Q: What is the target, and where does the binder sit on it?

A: It is serine acetyltransferase from Bacteroidales. The site is a largely hydrophobic helical surface, with arginines and neighboring loops alongside. All structures and binding effects here are predictions from evaluating modelled interfaces, not measurements.

Q: Here is the target sequence: MDKLILTPQLHAILTYRIARLFFLGKEAGCGMGQKDILSNIGRMTGLSELYYSAEIGLALKINHGIGLVVGARCHIGNNCLLHQNVTLGDKNGGRPCLGDNSVVYAGASILGNIQIGKNTVIGANSVVLHSFPDDAVLVGAPAKNIKG

And here is the starting minibinder, 75 residues long: MSSFERAERLYMKAEEFIRNEVSSDEEFERMMELILRFHEELEERASEEFDRKMDEVIAAGTLKEFLEILERLLQ

The two are predicted to dock like this:
């Protein structure tokens, strides 16, 4: 029998999806009687490592998840895999975009107004500060594409 | 498709309606009330029958259908 077991990672994803609905309603000018909208967002985001203003595609997978931060207004494509202690975040007011089907290994940081292509692999503890094309394999701090 | 994947798709369908069809506070409040109740009950109610009903909600073509089917699911 395939019973539903919500691990902390699965809870974080569903909580993020609900918090995002409140956020999008607010952006569209709708509210739950204005006095309650911030309270509802607070209730849903209390334990989430995924900021509700981030745009995250379908089928996100999280391995372990402790210390994972997907910051405000970041973009993550479909079918991505993120590990523990990964940060997608701000640098100088910019927010990264990560393409579909990409894998980010533990401890990596992806920062600033950069675009990372589809099908990329970002190695453990890498620091990604520049844009890279589809299919890149990124390692190091600062990260370099070792595929070519 | 797992019950988790169905729940995720159900929430993504709600997102689509918020972007494209929700036009009043009352519609939004009703939707979010149903979504929160669904979320609270999901883990406990998940089953093959509940999954089939989730598929009906996901297949809704309009906001009205979505809300009606979701409300019936939570009965």
């Amino acid at each position: 029998m395939d019973k539903l077991i919500l691990t902390p990672q699965l809870h974080a994803i569903l909580t993020y999806r609900i918090a995002r609905l409140f956020f999008l309603g607010k952006e569209a000018g709708c509210g739950m009687g204005q006095k309650d909208i911030l309270s509802n967002i607070g209730r849903m985001t209390g334990l989430s490592e995924l900021y509700y203003s981030a745009e995250i595609g379908l089928a996100l997978k999280i391995n372990h998840g402790i210390g994972l931060v997907v910051g405000a207004r970041c973009h993550i494509g479909n079918n991505c895999l993120l590990h523990q202690n990964v940060t997608l975040g701000d640098k100088n007011g910019g927010r990264p975009c990560l393409g579909d089907n990409s894998v980010v290994y533990a401890g990596a940081s992806i920062l600033g107004n950069i675009q990372i292509g589809k099908n990329t692999v970002i190695g453990a503890n890498s620091v990604v500060l520049h844009s890279f094309p589809d299919d890149a394999v990124l390692v190091g701090a600062p990260a370099k594409n070792i595929k070519g | 498709m797992s019950s988790f994947e169905r729940a995720e798709r159900l929430y993504m369908k709600a997102e689509e309606f918020i972007r494209n069809e929700v036009s009043s506070d009352e519609e939004f409040e009703r939707m979010m009330e149903l979504i929160l109740r669904f979320h609270e009950e999901l883990e406990e109610r998940a089953s093959e029958e509940f999954d089939r009903k989730m598929d009906e909600v996901i297949a809704a073509g309009t906001l009205k259908e979505f809300l009606e089917i979701l409300e019936r699911l939570l009965q």

Each candidate is made from the incumbent, the best design so far, and compared with it. What does L36P do?

A: L36P is predicted to destabilize the complex, so the starting design stays. Leu36, in the binder's second helix, rests against target Phe22, which proline only grazes. Proline may also strain the helix.

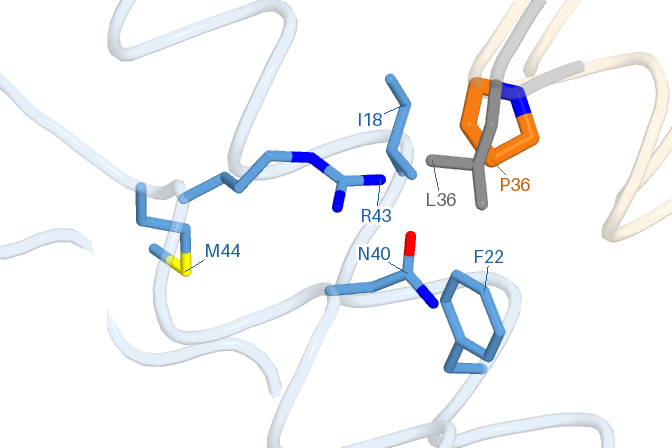
L36P near target Ile18 and Phe22, with the old side chain gray, the new one orange and target residues blue. Here and below, any dashes link polar atoms that lie close in one sampled model; the text counts only contacts that most of the models share.

Q: What about E8D/M12Y/F28Y?

A: The modelled interaction gets much stronger, and this becomes the incumbent. In the binder's first helix, Asp8 keeps the salt bridge to target Arg17, while Tyr12 lies against target Gly57 and Leu58, where methionine met Arg17 and Leu58. In the second helix, Tyr28 gives up some hydrophobic contact but hydrogen-bonds to the backbone of target Leu21. This candidate alone cannot apportion the credit.

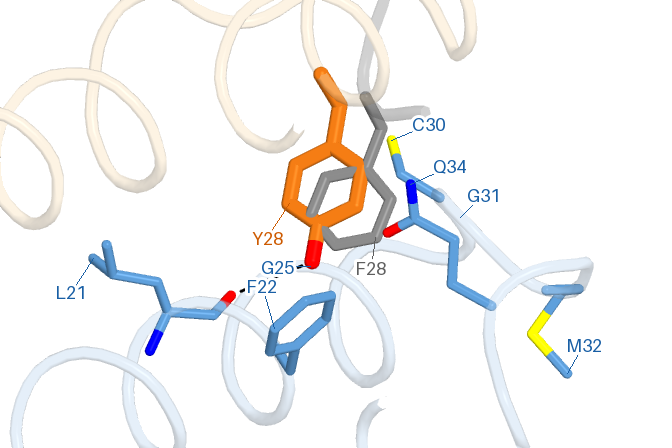
F28Y among target Leu21, Gly25, Cys30 and Gly31.

Q: How does E43P fare?

A: Predicted binding is about the same, and the change is not kept. Binder Glu43 contacts target Leu4 and Leu6 and hydrogen-bonds to the Leu6 backbone. Proline instead makes a backbone hydrogen bond with target Leu4, which may compensate.

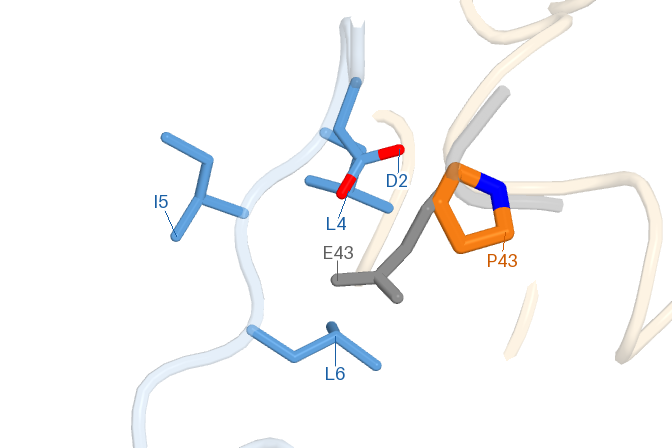
E43P beside target Leu4 and Leu6.

Q: And Y11L/R19K?

A: This pair is predicted to improve binding and is carried forward. Binder Leu11 keeps tyrosine's contacts with target Arg17 and Ile18 but loses Leu14. Binder Lys19 retains the salt bridge to target Glu55 and adds contact with Leu24, though it remains near the like-charged Arg20. Either change could be responsible.

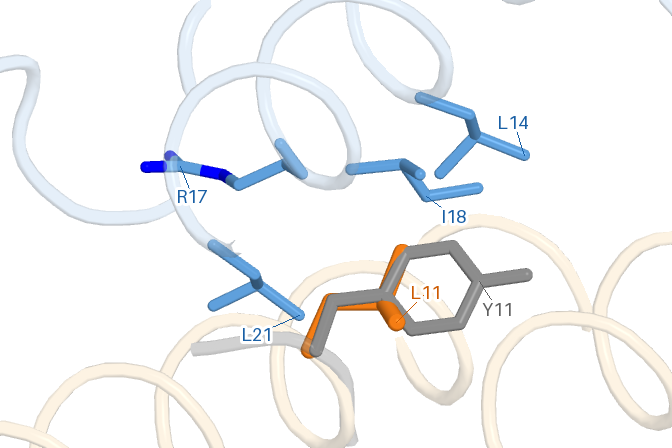
Y11L facing target Leu14, Arg17 and Ile18.

Q: What happens with L11Y/S23T/Y28F?

A: It is computed to be roughly neutral, so the incumbent stands. Binder Tyr11 regains target Leu14, and Thr23, in a binder loop, just brushes target Cys30. Binder Phe28 trades the hydrogen bond to target Leu21 for nonpolar contact.

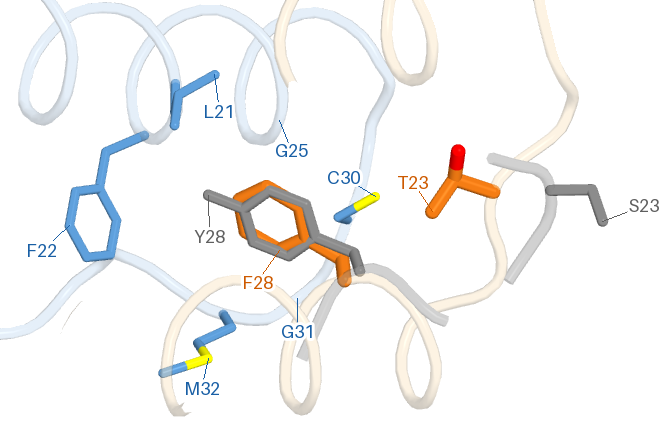
Y28F and S23T near target Leu21, Gly25 and Cys30.

Q: What does F4V/E43F do?

A: It is predicted to impair binding and is dropped. Binder Phe4, early in the first helix, spans target Leu6, Leu10, Ile13 and Leu14, whereas valine reaches only Leu10 and Leu14. Binder Phe43 still meets target Leu6 but lacks the backbone hydrogen bond to Leu4. Both losses may contribute.

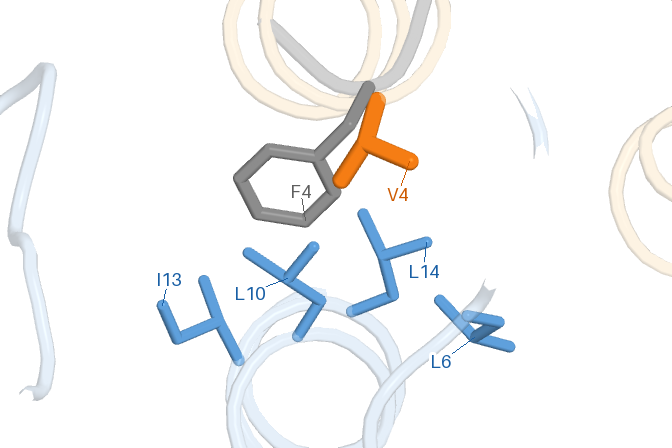
F4V against target Leu6, Leu10, Ile13 and Leu14.

Q: How about E15Y/D25L/M32W?

A: It is computed to be highly unfavorable and is discarded. In the incumbent, binder Glu15 forms a salt bridge with target Arg20, binder Met32 sits against target Leu21 and Phe22, and binder Asp25 skims the target loop around Cys30. The candidate cannot be placed reliably, so its contacts are unknown. A lost charge pair and crowding by tryptophan are plausible causes.

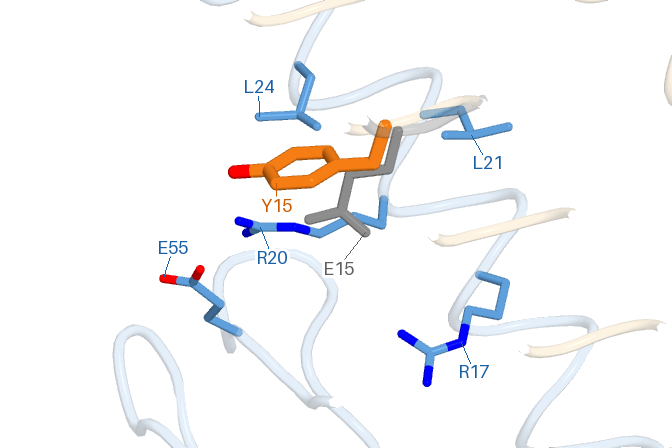
E15Y, overlaid on the earlier design's pose, near target Arg20, Leu24 and Glu55.

Q: And A46S?

A: The modelled interaction is essentially unchanged, and alanine stays. Ala46, in a binder loop, touches target Leu4, while serine only grazes target Asp2. That small hydrophobic contact seems dispensable.

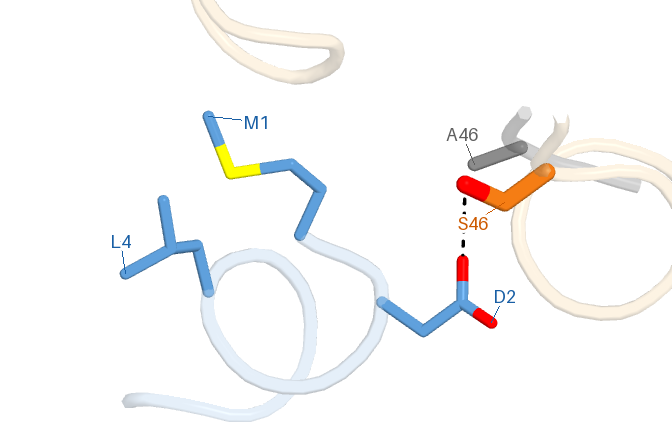
A46S near target Asp2 and Leu4.

Q: What comes of Y12T/I35G?

A: The modelled interaction gets much weaker, so neither change is kept. Binder Thr12 holds target Leu58 but no longer covers Gly57. Binder Ile35 leans on target Leu21, and glycine removes that side chain, leaving only a glancing contact with target Ile18. Glycine may also loosen the helix, but the two changes cannot be separated.

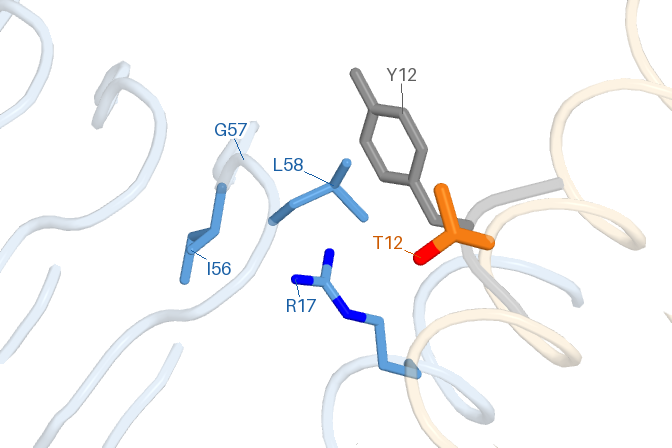
Y12T beside target Gly57 and Leu58.

Q: What about Y28F alone?

A: It is computed to be about neutral, and tyrosine stays. Without the hydroxyl, binder Phe28 loses the hydrogen bond to target Leu21, but its ring contacts target Leu21, Phe22, Gly25 and Cys30. Either ring seems to serve, suggesting that the earlier large gain owes more to binder positions 8 or 12.

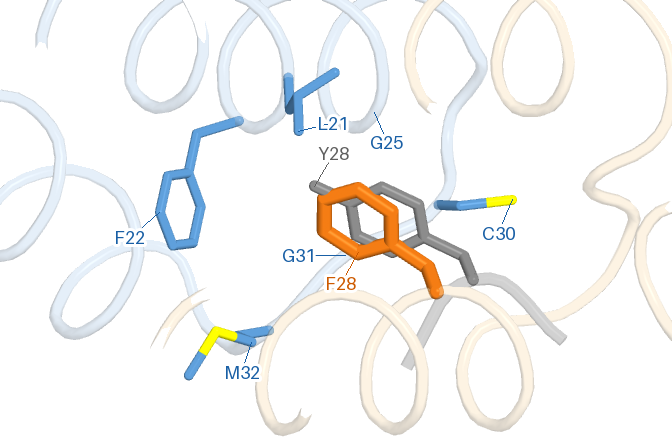
Y28F among target Leu21, Phe22, Gly25 and Cys30.

Q: How does S24V/M32N/E44V fare?

A: Predicted binding hardly moves, and the incumbent remains. Binder Ser24 and Glu44 scarcely reach the target, and neither valine makes lasting contact. Binder Asn32 keeps target Phe22 and exchanges Leu21 for Lys26, so a smaller polar residue appears tolerable there.

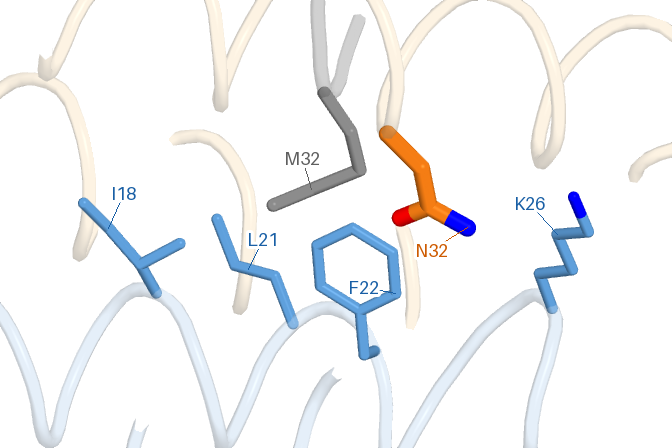
M32N near target Leu21, Phe22 and Lys26.

Q: And F4I/D8L/Y28N?

A: It is predicted to destabilize the complex greatly and is set aside. Binder Ile4 picks up target Leu4 but loses Ile13 and Leu14. Binder Leu8 reaches those two, yet forfeits aspartate's salt bridge to target Arg17 and hydrogen bond to the Ala59 backbone. Binder Asn28 hardly reaches the target loop that tyrosine covers. Any of these losses could matter.

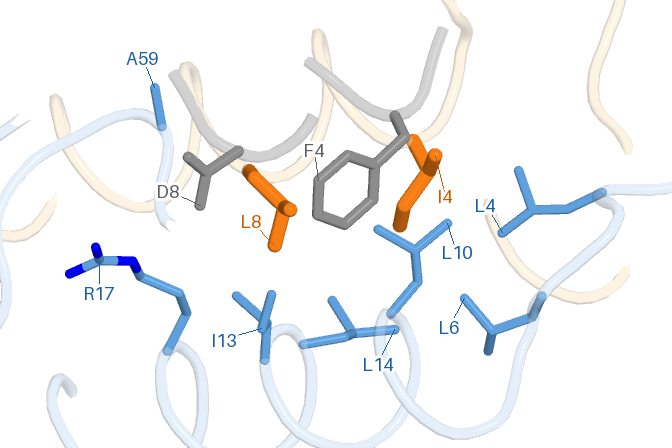
F4I and D8L with target Leu10, Ile13, Leu14, Arg17 and Ala59.

Q: What does F4E/Y12D do?

A: It is predicted to impair binding severely and is not kept. Binder Glu4 retains only target Leu10, and binder Asp12 only target Leu58. Both changes replace a broad ring with a carboxylate, which probably covers less nonpolar surface and is costly to pull out of water.

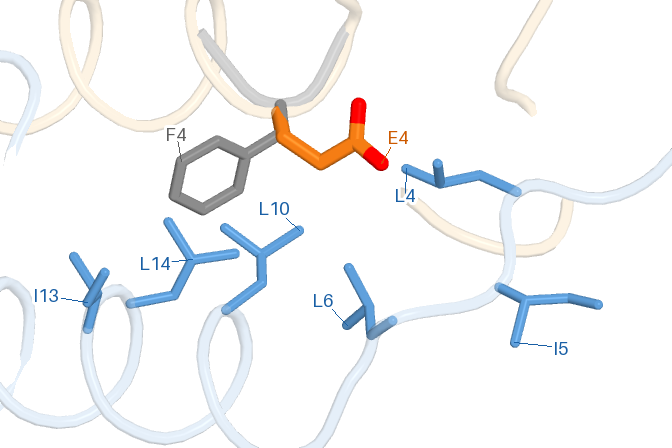
F4E facing target Leu6, Leu10, Ile13 and Leu14.

Q: How about F4Y/H39N?

A: The modelled interaction stays about level, leaving the incumbent in place. Binder Tyr4 contacts target Leu10 and Leu14, and binder Asn39 meets target Ile18 as histidine does. Tyrosine touches the same residues as the earlier valine, so the different outcomes may reflect ring size or the accompanying changes.

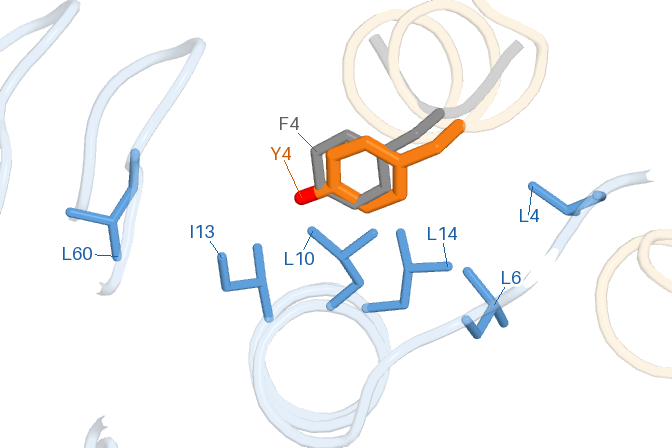
F4Y beside target Leu10, Ile13 and Leu14.

Q: What happens with D8E?

A: It is computed to be unfavorable, so aspartate stays. Binder Glu8 keeps both the salt bridge to target Arg17 and the hydrogen bond to the Ala59 backbone, and even adds packing against Arg17 and Leu58. The contacts therefore don't explain the result. Perhaps the shorter aspartate makes the same bonds while sacrificing less flexibility.

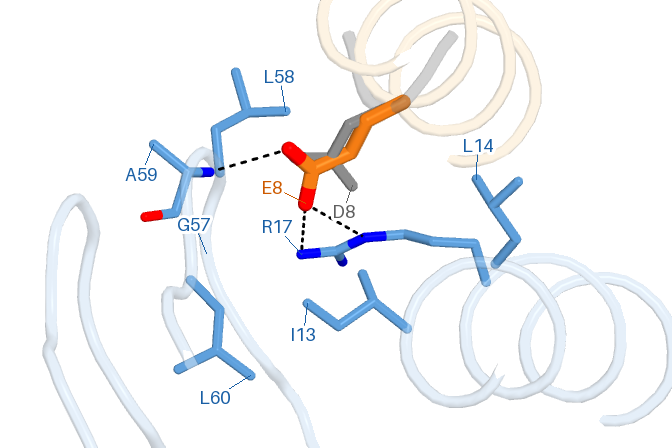
D8E near target Arg17, Leu58 and Ala59.

Q: What comes of F4M/A7Q/Y28Q?

A: The modelled interaction gets far weaker, and the incumbent stands. Binder Met4 keeps only target Leu10 from the patch that phenylalanine spans, although binder Gln7 meets target Leu14 more fully than alanine does. Binder Gln28 loses the hydrogen bond to target Leu21 and merely brushes target Gly25 and Ala28. Losing the rings' broad coverage is a plausible cause, but no single change can be blamed.

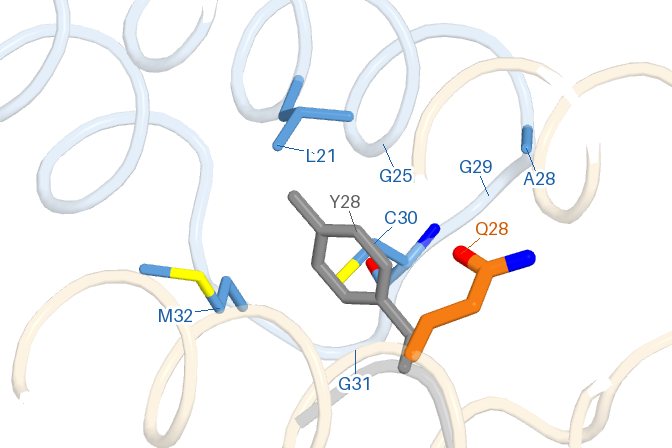
Y28Q near target Leu21, Gly25, Ala28 and Cys30.

Q: And F17A?

A: F17A is predicted to stabilize the complex and becomes the incumbent. Neither residue at this first-helix position makes lasting target contact, so the effect is presumably indirect. Elsewhere, binder Ala7 and Leu11 gain target Leu14, binder Tyr28 shifts from target Cys30 to Lys26, and some contacts with target Leu4 and Leu6 disappear. Removing the ring may let the helices settle differently.

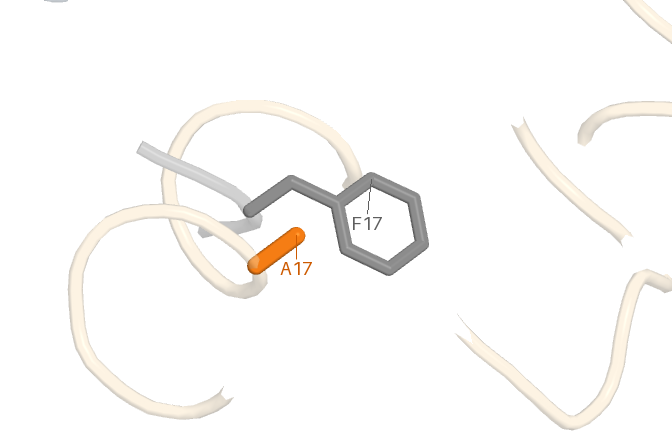
F17A, with no target residue close enough to be drawn.

Q: Which design is best overall?

A: The one carrying E8D/Y11L/M12Y/F17A/R19K/F28Y. Its modelled interaction is much stronger than the starting design's, and its interface is predicted with confidence.

Its sequence is: MSSFERADRLLYKAEEAIKNEVSSDEEYERMMELILRFHEELEERASEEFDRKMDEVIAAGTLKEFLEILERLLQ

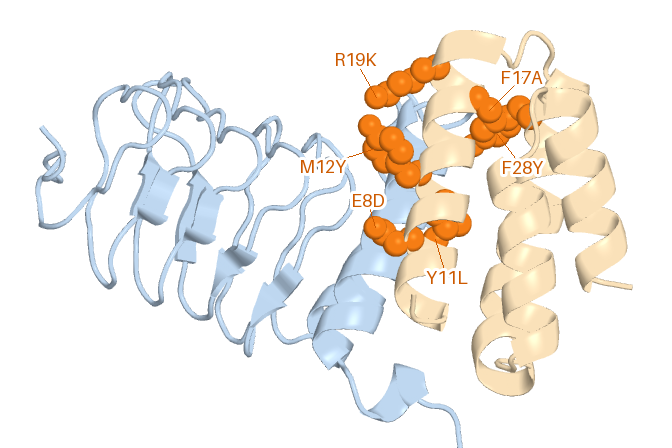
The whole final complex, with the target pale blue, the binder pale orange and side chains that differ from the start as orange spheres.

Q: What does this target want from a binder?

A: The predictions favor hydrophobic coverage of the target's helical face, with charge pairs alongside. They favor aromatic rings at three binder positions: 4, against target Leu10, Ile13 and Leu14; 12, against target Gly57 and Leu58; and 28, by target Leu21 and Gly25. Phenylalanine or tyrosine appears to serve at 4 and 28. Binder Leu11, Ile18, Ile35 and Leu36 cover the target's nonpolar stretch from Leu14 to Leu24.

At binder position 8, aspartate is preferred to glutamate as the partner of target Arg17. The best design also pairs binder Glu15 with target Arg20 and binder Lys19 with target Glu55. Away from the interface, alanine is favored over phenylalanine at binder position 17.

The predictions argue against proline at binder position 36. They also discourage small or polar replacements for the three rings, glycine at 35, and removal of the acids at 8 and 15, although those warnings rest on candidates with several changes at once.